# Substitutions in a nanobody modelled against a Streptomyces DUF4873 protein

The target is a DUF4873 domain-containing protein from Streptomyces, possibly a single domain of it: MKSYTGNAVVLVNAREIEAEVDMRQHIEYVQVGKDHLPGPTSWDGRLSVPAREGWTIESADQPHLLIGDSAAEFLISGGDPSTGEFTIRGNGAQPF

The starting nanobody, numbered sequentially rather than by an antibody scheme, is: EVQLVESGGGLVQAGGSLRLSCVASGIDLERYHLAWYRQPPGNERDWVATIIRDVEIYADSVKGRFTVSRDNAKNTLYLQMNSLEPEDTATYYCWDYRRRIWGQGTLVTVSS

Predicted starting complex, target first:
């Protein structure tokens, strides 16, 4: 199980927005015969941006989270755009 | 002053390919975060692809067909477009995230 707490960048609407995140990976395991093989990966956590950017994040089309040399698309699952505090999720490979 | 100049647009039949170029002047391209956007006739600009250092990301509508790359020695960003469809018809723009500047655009027309 991987996790990441620290700085990130949100790529959205021709913008780079500096963010802080606290993210956790989830891996489902599927049974094939007697073997347990890793199945789908997902990830979720908290995203914090400056309050002035909150509505930009909330309205984004295909936002991506960039951490180091990795990026992944995310969806907003909750939060408050007026504060810039969100919960987010993604399917597939995490960017951490 | 930094400028972005796109070229390589034109008329192509569906299924064809084009390679677009975006030449950056005035600064080293490898320090910049760059993207391709496109504006279909009568519509808003849509994101196509982004390259930041070694990270390449693509809009779902072009994934697998378009490839972004750069040649730092020539200060040029490329967009290789394969398997073109009429829906890819648009003016294509280069975008610099940090300086918030657009190029002038290059028109791509894909005929059926």
């Amino acid at each position: 199980m991987k996790s990441y707490t620290g700085n990130a960048v949100v790529l959205v609407n021709a913008r780079e927005i500096e963010a802080e995140v606290d993210m956790r990976q989830h891996i489902e395991y599927v049974q094939v015969g007697k073997d347990h093989l890793p199945g789908p990966t997902s990830w979720d956590g908290r995203l914090s941006v400056p309050a002035r950017e909150g509505w930009t994040i909330e309205s984004a089309d295909q936002p991506h989270l960039l951490i180091g040399d990795s990026a992944a698309e995310f969806l907003i699952s909750g939060g408050d755009p007026s504060t810039g505090e969100f919960t987010i999720r993604g399917n597939g490979a995490q960017p951490f | 002053e930094v400028q972005l100049v796109e070229s390589g647009g034109g008329l192509v039949q569906a299924g064809g390919s084009l390679r677009l170029s975006c030449v950056a002047s005035g600064i080293d391209l490898e320090r910049y975060h760059l993207a391709w956007y496109r504006q279909p006739p009568g519509n808003e600009r849509d994101w196509v692809a982004t390259i930041i250092r070694d990270v390449e990301i693509y809009a779902d509508s072009v994934k697998g067909r378009f490839t972004v790359s750069r040649d730092n020695a020539k200060n040029t960003l490329y967009l290789q477009m394969n398997s073109l469809e009429p829906e890819d018809t648009a003016t294509y723009y280069c975008w610099d995230y940090r300086r918030r500047i657009w190029g002038q655009g290059t028109l791509v027309t894909v005929s059926s």

Every structure here is a computed model, and every effect on binding is a prediction drawn from those models, not a measurement.

## The CDR3 and CDR2 loops

We begin with Arg98Phe in the nanobody's CDR3, where the arginine only grazes the target's Glu16. Predicted affinity decreases, and the starting sequence remains the working design. The mutant cannot be placed reliably on the target. A positive side chain may suit the neighbourhood of that glutamate better than an aromatic ring, but so light a contact explains little.

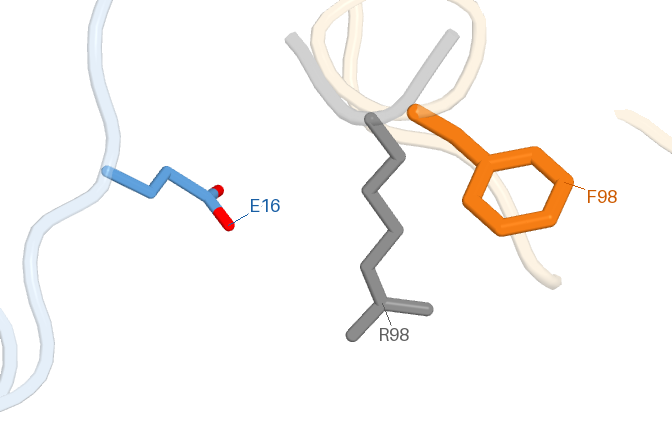
Arg98Phe near target Glu16, with the mutant laid onto the earlier design's pose, the old side chain gray, the new one orange and target residues blue. In every panel, a dashed line is a polar contact in that particular model; the description keeps to bonds found in a majority of the models.

The next mutant pairs Asp54Ser in CDR2 with Tyr97Glu in CDR3. The aspartate sits near the target's Asp69, also negative, while the tyrosine lies against target Ala14, Arg15 and Glu16. Predicted affinity increases, and both substitutions enter the working design.

Ser54 just brushes Asp69, and Glu97 keeps Ala14 and Arg15 but leaves Glu16. The nanobody's Tyr37 gives up Ala14, its Trp47 trades target Gln62 for Asn13, and its Thr50 now meets Ala14 and hydrogen-bonds to the Asn13 backbone. Removing an acid beside Asp69 and adding one beside Arg15 both make electrostatic sense, though we cannot divide the credit.

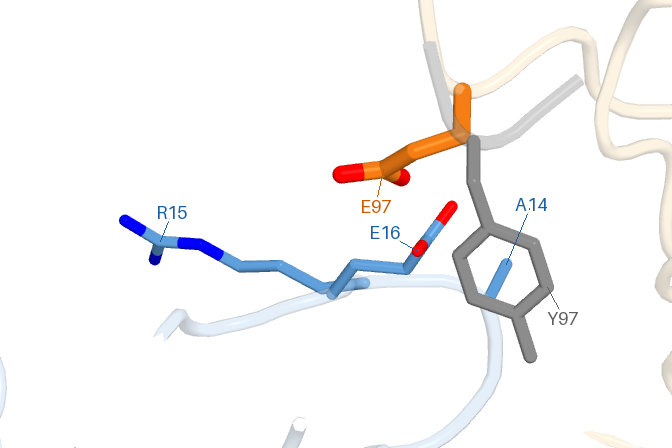
Tyr97Glu beside target Ala14, Arg15 and Glu16.

Arg53Thr and Ala59Gln come together in CDR2. The arginine hydrogen-bonds to the backbone of target Gly68 and forms a salt bridge with Asp69, whereas the alanine scarcely reaches target Gln62. The result is a large decrease in predicted affinity, with no dependable model of the complex, and the pair is dropped. Threonine has neither arginine's reach nor its charge, which is a plausible cause, but the larger residue at 59 could also contribute.

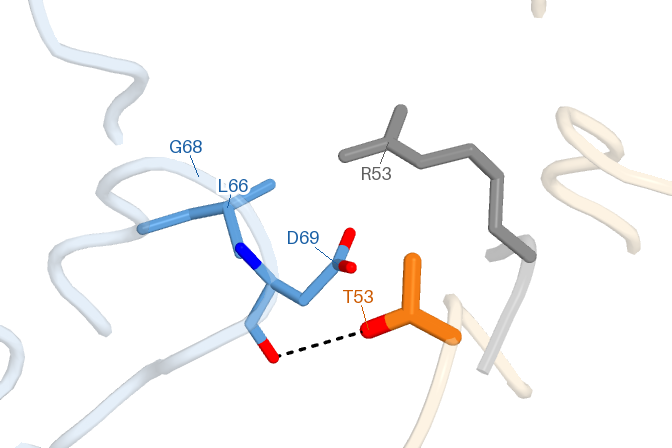
Arg53Thr with target Leu66, Gly68 and Asp69.

Ile57Thr and Glu97Asp alter both loops. The isoleucine rests against the target's Leu11 and His64, and the glutamate against its Ala14 and Arg15. Predicted affinity falls steeply, so neither is kept. The binding mode becomes uncertain here too. Threonine brings a hydroxyl to a largely nonpolar contact, and aspartate holds its charge on a shorter arm; either might be responsible.

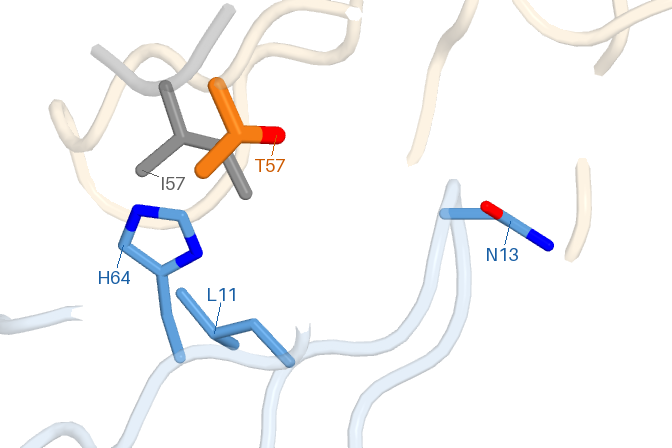
Ile57Thr among target Leu11, Asn13 and His64.

## CDR1 and other loop positions

His33Thr changes a CDR1 residue that lies against the target's Glu16 and hydrogen-bonds to it. Predicted affinity increases greatly, and this mutant becomes the working design. Thr33 retains a hydrogen bond to Glu16 and now nestles against target Ala14. Elsewhere, the nanobody's Trp47 regains target Gln62 and its Ile52 makes contact with target Leu66. My reading is that the smaller side chain lets the surfaces settle together, with its hydroxyl serving the glutamate and its methyl suiting the alanine.

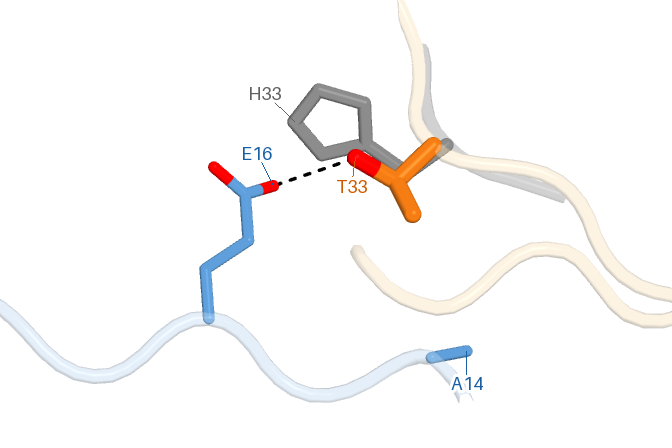
His33Thr next to target Ala14 and Glu16.

In CDR2, Ile57Val trims a carbon from the side chain that meets target Leu11 and His64. Predicted affinity is essentially unchanged, and the working design keeps isoleucine. Valine reaches the same partners, suggesting that a branched nonpolar residue is enough and the extra carbon is dispensable.

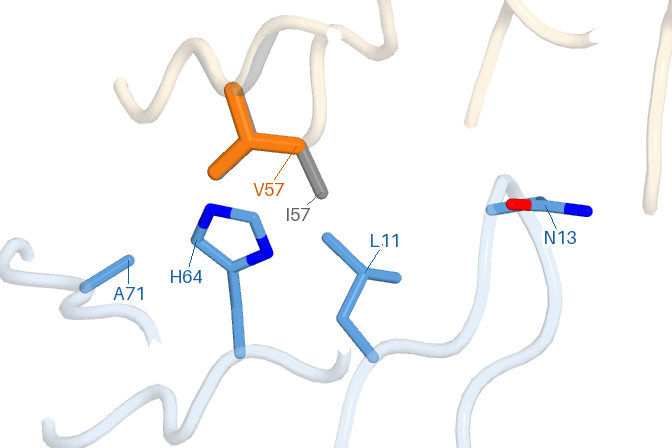
Ile57Val with target Leu11, Asn13, His64 and Ala71.

Leu34Met replaces a CDR1 residue that has no consistent contact with the target. The substitution leaves predicted affinity about where it was and is not adopted. Methionine makes no lasting contact either, so this looks like an exchange of similar hydrophobic residues outside the binding surface.

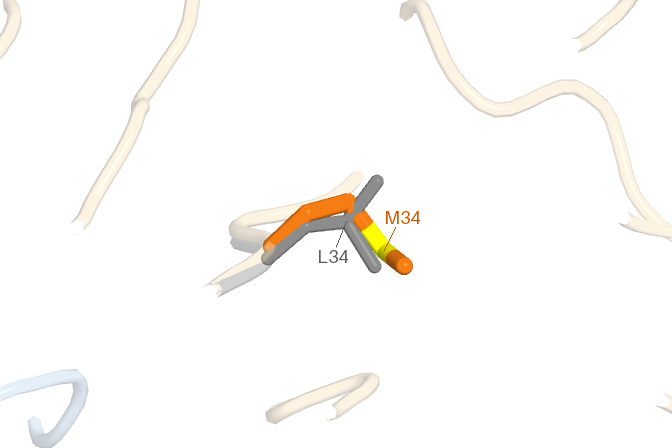
Leu34Met, with no target residue close enough to draw.

Arg31Asn is then combined with Ile57Val. Arg31, in CDR1, does not engage the target, while Ile57 has its contacts with target Leu11 and His64. Predicted affinity holds level, and the working design stands. Asn31 stays clear of the target and Val57 preserves the isoleucine's partners. Since valine alone was neutral, the charge at 31 seems to matter little.

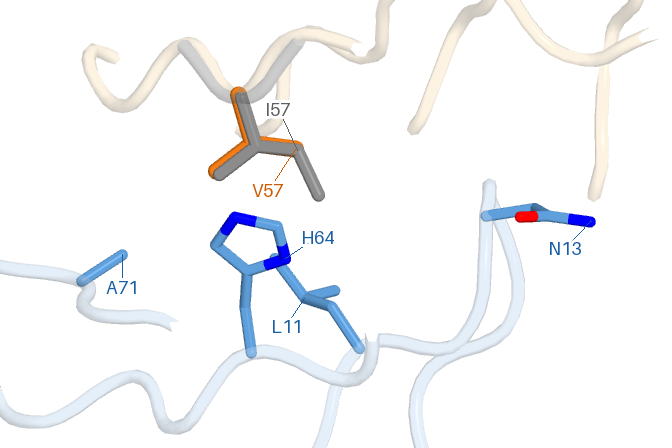
Ile57Val, from the double mutant, near target Leu11, Asn13, His64 and Ala71.

Glu30Arg reverses a charge in CDR1, and the accompanying Arg100Lys conserves one in CDR3. Neither original residue makes a persistent target contact in the working design. There is no appreciable change in predicted affinity, and the pair is set aside. The new side chains also stay off the target, which probably explains why even a charge reversal goes unnoticed.

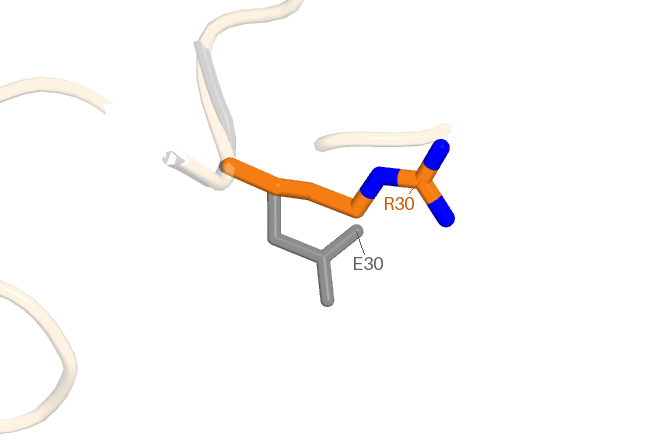
Glu30Arg, with no target residue within drawing range.

## CDR2 against the target's Asn13 loop and Leu66 strand

Thr50Asp changes the nanobody residue that hydrogen-bonds to the backbone of target Asn13 and sits against Ala14. Predicted affinity decreases sharply, so threonine stays. No trustworthy pose emerges for the mutant. Aspartate cannot ordinarily donate a hydrogen bond as a hydroxyl does, and burying its charge against backbone and an alanine is likely to be costly.

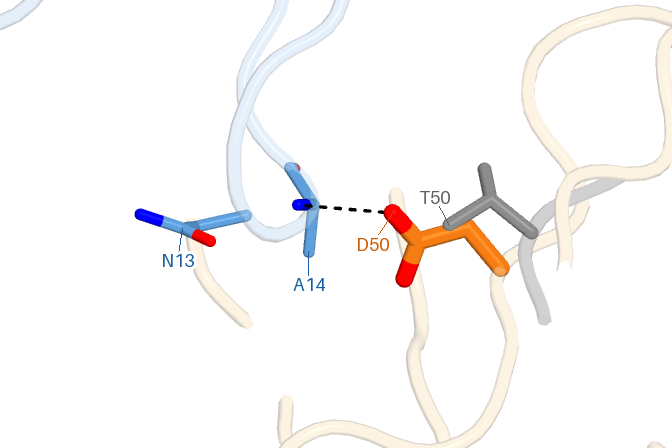
Thr50Asp beside target Asn13 and Ala14.

Thr50Val takes the same position, with its Asn13 and Ala14 contacts, and comes with Arg53Tyr. At this stage the nanobody's Arg53 holds the target through its hydrogen bond to the Gly68 backbone. A large drop in predicted affinity follows, and both are discarded. The models again fail to settle on an arrangement. Valine has threonine's shape without the hydroxyl, and tyrosine lacks arginine's charged, flexible tip, so both backbone hydrogen bonds are at risk and we cannot blame either substitution alone.

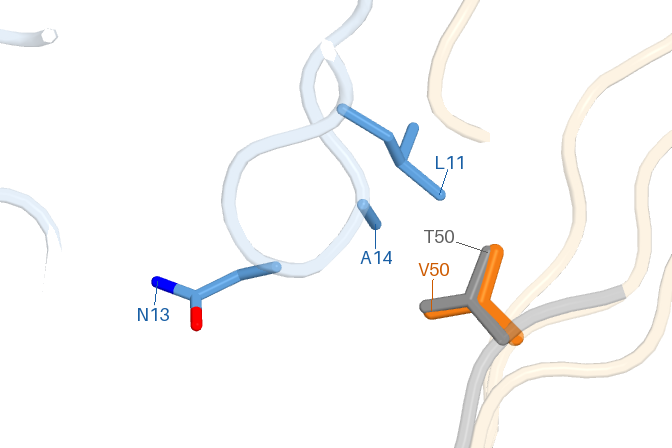
Thr50Val near target Leu11, Asn13 and Ala14.

Ile52Val is paired with Arg100Lys. The isoleucine, in CDR2, touches target Glu16 and Leu66, while the CDR3 arginine has no regular partner. Predicted affinity stays much the same, and neither is carried forward. Val52 leans on target Leu11 instead, and Lys100 remains free. The nanobody's Val55 picks up target Ser70 as its Trp47 loses Gln62. A smaller hydrophobic residue can apparently find a comparable fit here.

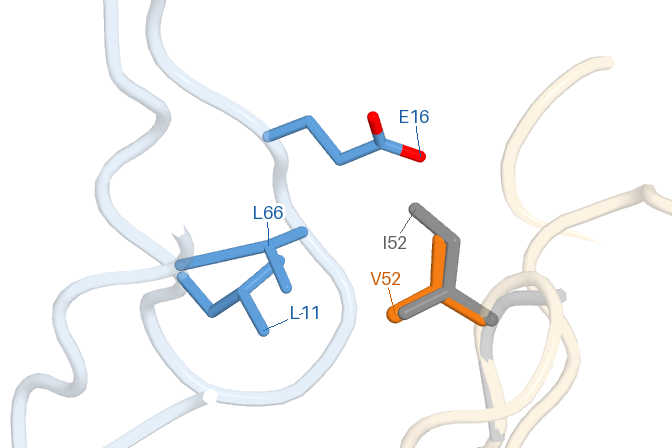
Ile52Val among target Leu11, Glu16 and Leu66.

Ile52Asn puts a polar amide into that same spot between target Glu16 and Leu66. This time predicted affinity decreases, and isoleucine is retained. Asn52 only skims Leu11, Glu16 and Leu66. The nanobody's Val55 slips from target Leu66 and Asp69 to Ala71, and its Asp60 loses a backbone hydrogen bond to target Gln62. Its Tyr37 and Thr50 gain target Ala14 and Leu11 respectively, evidently without compensating. Given that valine was tolerated, polarity is a likelier problem than size, since an amide is a poor partner for leucines.

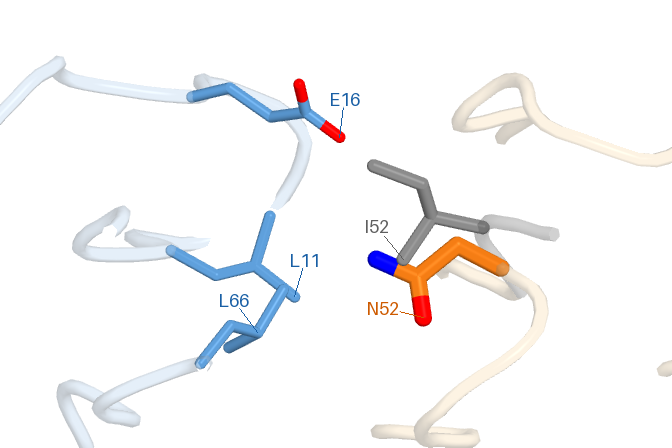
Ile52Asn with target Leu11, Glu16 and Leu66.

## CDR1, CDR3 and the CDR2 turn

Leu29Ile swaps isomers at a CDR1 position that makes no sustained contact with the target. Predicted affinity is effectively unaltered, and leucine stays. The isoleucine also sits apart from the target, so there is presumably little at the interface for it to change.

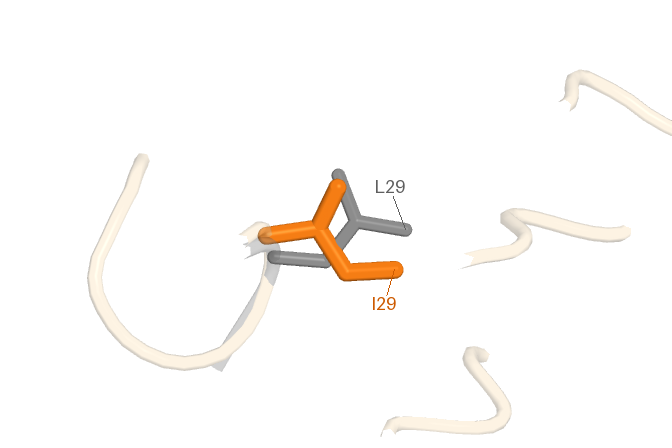
Leu29Ile, with no target residue near enough to show.

Ala59Glu and Glu97Ala add an acid to CDR2 and take one from CDR3. Ala59 lightly touches target Gln62, and Glu97 lies along target Ala14 and Arg15. Predicted affinity decreases by a wide margin, and the working design takes neither. Glu59 still only grazes Gln62, while Ala97 loses Arg15 and hardly reaches Ala14. The nanobody's Trp47 also lets go of Gln62, though its Val55 gains target Ala71. The lost contact and charge pairing at 97 offer the more visible explanation, but the new acid at 59 may share the blame.

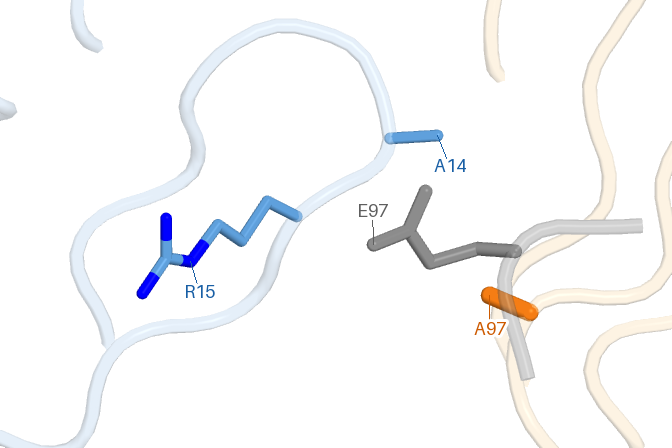
Glu97Ala beside target Ala14 and Arg15.

Arg53Ser and Val55Thr put small hydroxyl-bearing residues in the CDR2 turn. The arginine bonds to the backbone of target Gly68, and the valine rests on target Leu66 and Asp69. Predicted affinity is much lower, so the pair is left behind. Ser53 touches Asp69 without the Gly68 bond, and Thr55 moves to target Ala71.

The changes spread further: the nanobody's Ile52 loses target Glu16, its Ile57 loses Leu11, and its Asp60 gives up the backbone bond to Gln62 and approaches the target's negative Asp61. Its Glu97 does gain a hydrogen bond to the target's Glu16 backbone. The turn seems to help position the whole nanobody, though the two substitutions cannot be separated.

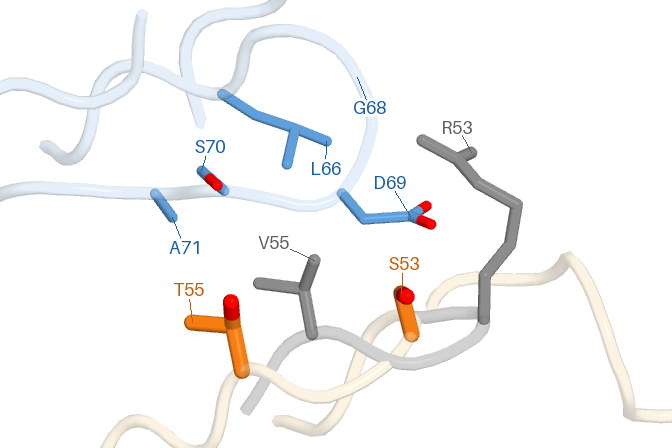
Val55Thr and Arg53Ser with target Leu66, Gly68, Asp69, Ser70 and Ala71.

Val55Glu, on its own, replaces the valine lying against target Leu66 and Asp69. Predicted affinity decreases greatly, and valine is kept. The mutant yields no convincing docked arrangement. Glutamate would give up nonpolar contact with the leucine and bring negative charge up to the aspartate, both probably unfavorable.

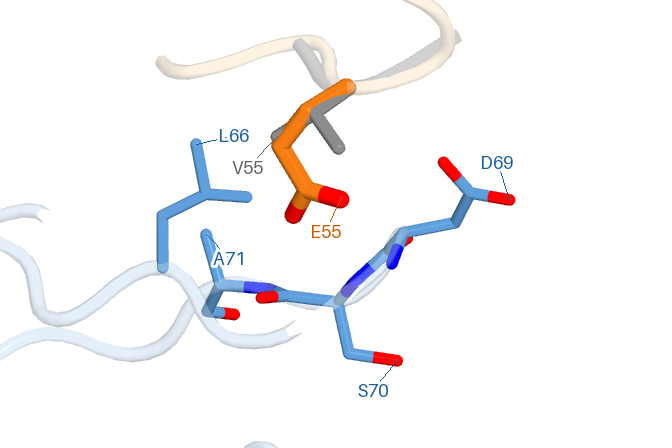
Val55Glu, laid onto the earlier design's pose, near target Leu66, Asp69, Ser70 and Ala71.

Ser54Asn changes the adjacent nanobody residue, which just brushes target Asp69. Predicted affinity neither rises nor falls appreciably, and serine remains. Asparagine makes the same glancing contact, suggesting that either neutral polar residue will do.

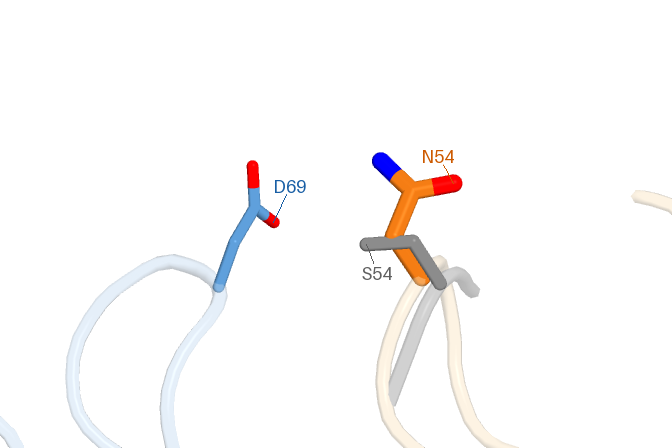
Ser54Asn beside target Asp69.

## What this target wants

The best design carries His33Thr, Asp54Ser and Tyr97Glu: EVQLVESGGGLVQAGGSLRLSCVASGIDLERYTLAWYRQPPGNERDWVATIIRSVEIYADSVKGRFTVSRDNAKNTLYLQMNSLEPEDTATYYCWDERRRIWGQGTLVTVSS

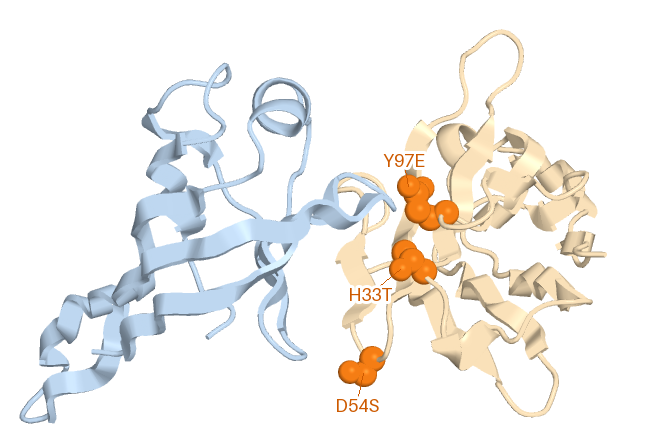
The whole final complex, with the target pale blue, the nanobody pale orange and side chains that differ from the start as orange spheres.

Its predicted affinity is far higher than that of the starting nanobody, although the modelled interface is only moderately confident.

Along the target's Asn13 to Glu16 stretch, the predictions favor threonines at nanobody positions 33 and 50. Both contact Ala14, with Thr33 hydrogen-bonding to Glu16 and Thr50 to the Asn13 backbone. Thr33 is the only gain traced to a single substitution. Glutamate at 97 suits target Arg15, and arginine at 53 reaches the target's Gly68 backbone, though substitutions at these two positions were only tested alongside others.

Against the target's Leu11, His64 and Leu66, the predictions favor branched hydrophobic side chains: isoleucine or valine at nanobody positions 52 and 57, and valine at 55. The nanobody's Trp47, Tyr58 and Asp60 complete the interface around target Gln62, but were never varied. Position 54, next to target Asp69, accepts serine or asparagine, and the substitutions tried at 29, 30, 31, 34 and 100 make little predicted difference.

The models argue against an acid at nanobody position 50 or 55, a polar amide at 52 and phenylalanine at 98. Less directly, they also discourage shortening Glu97 or replacing Arg53.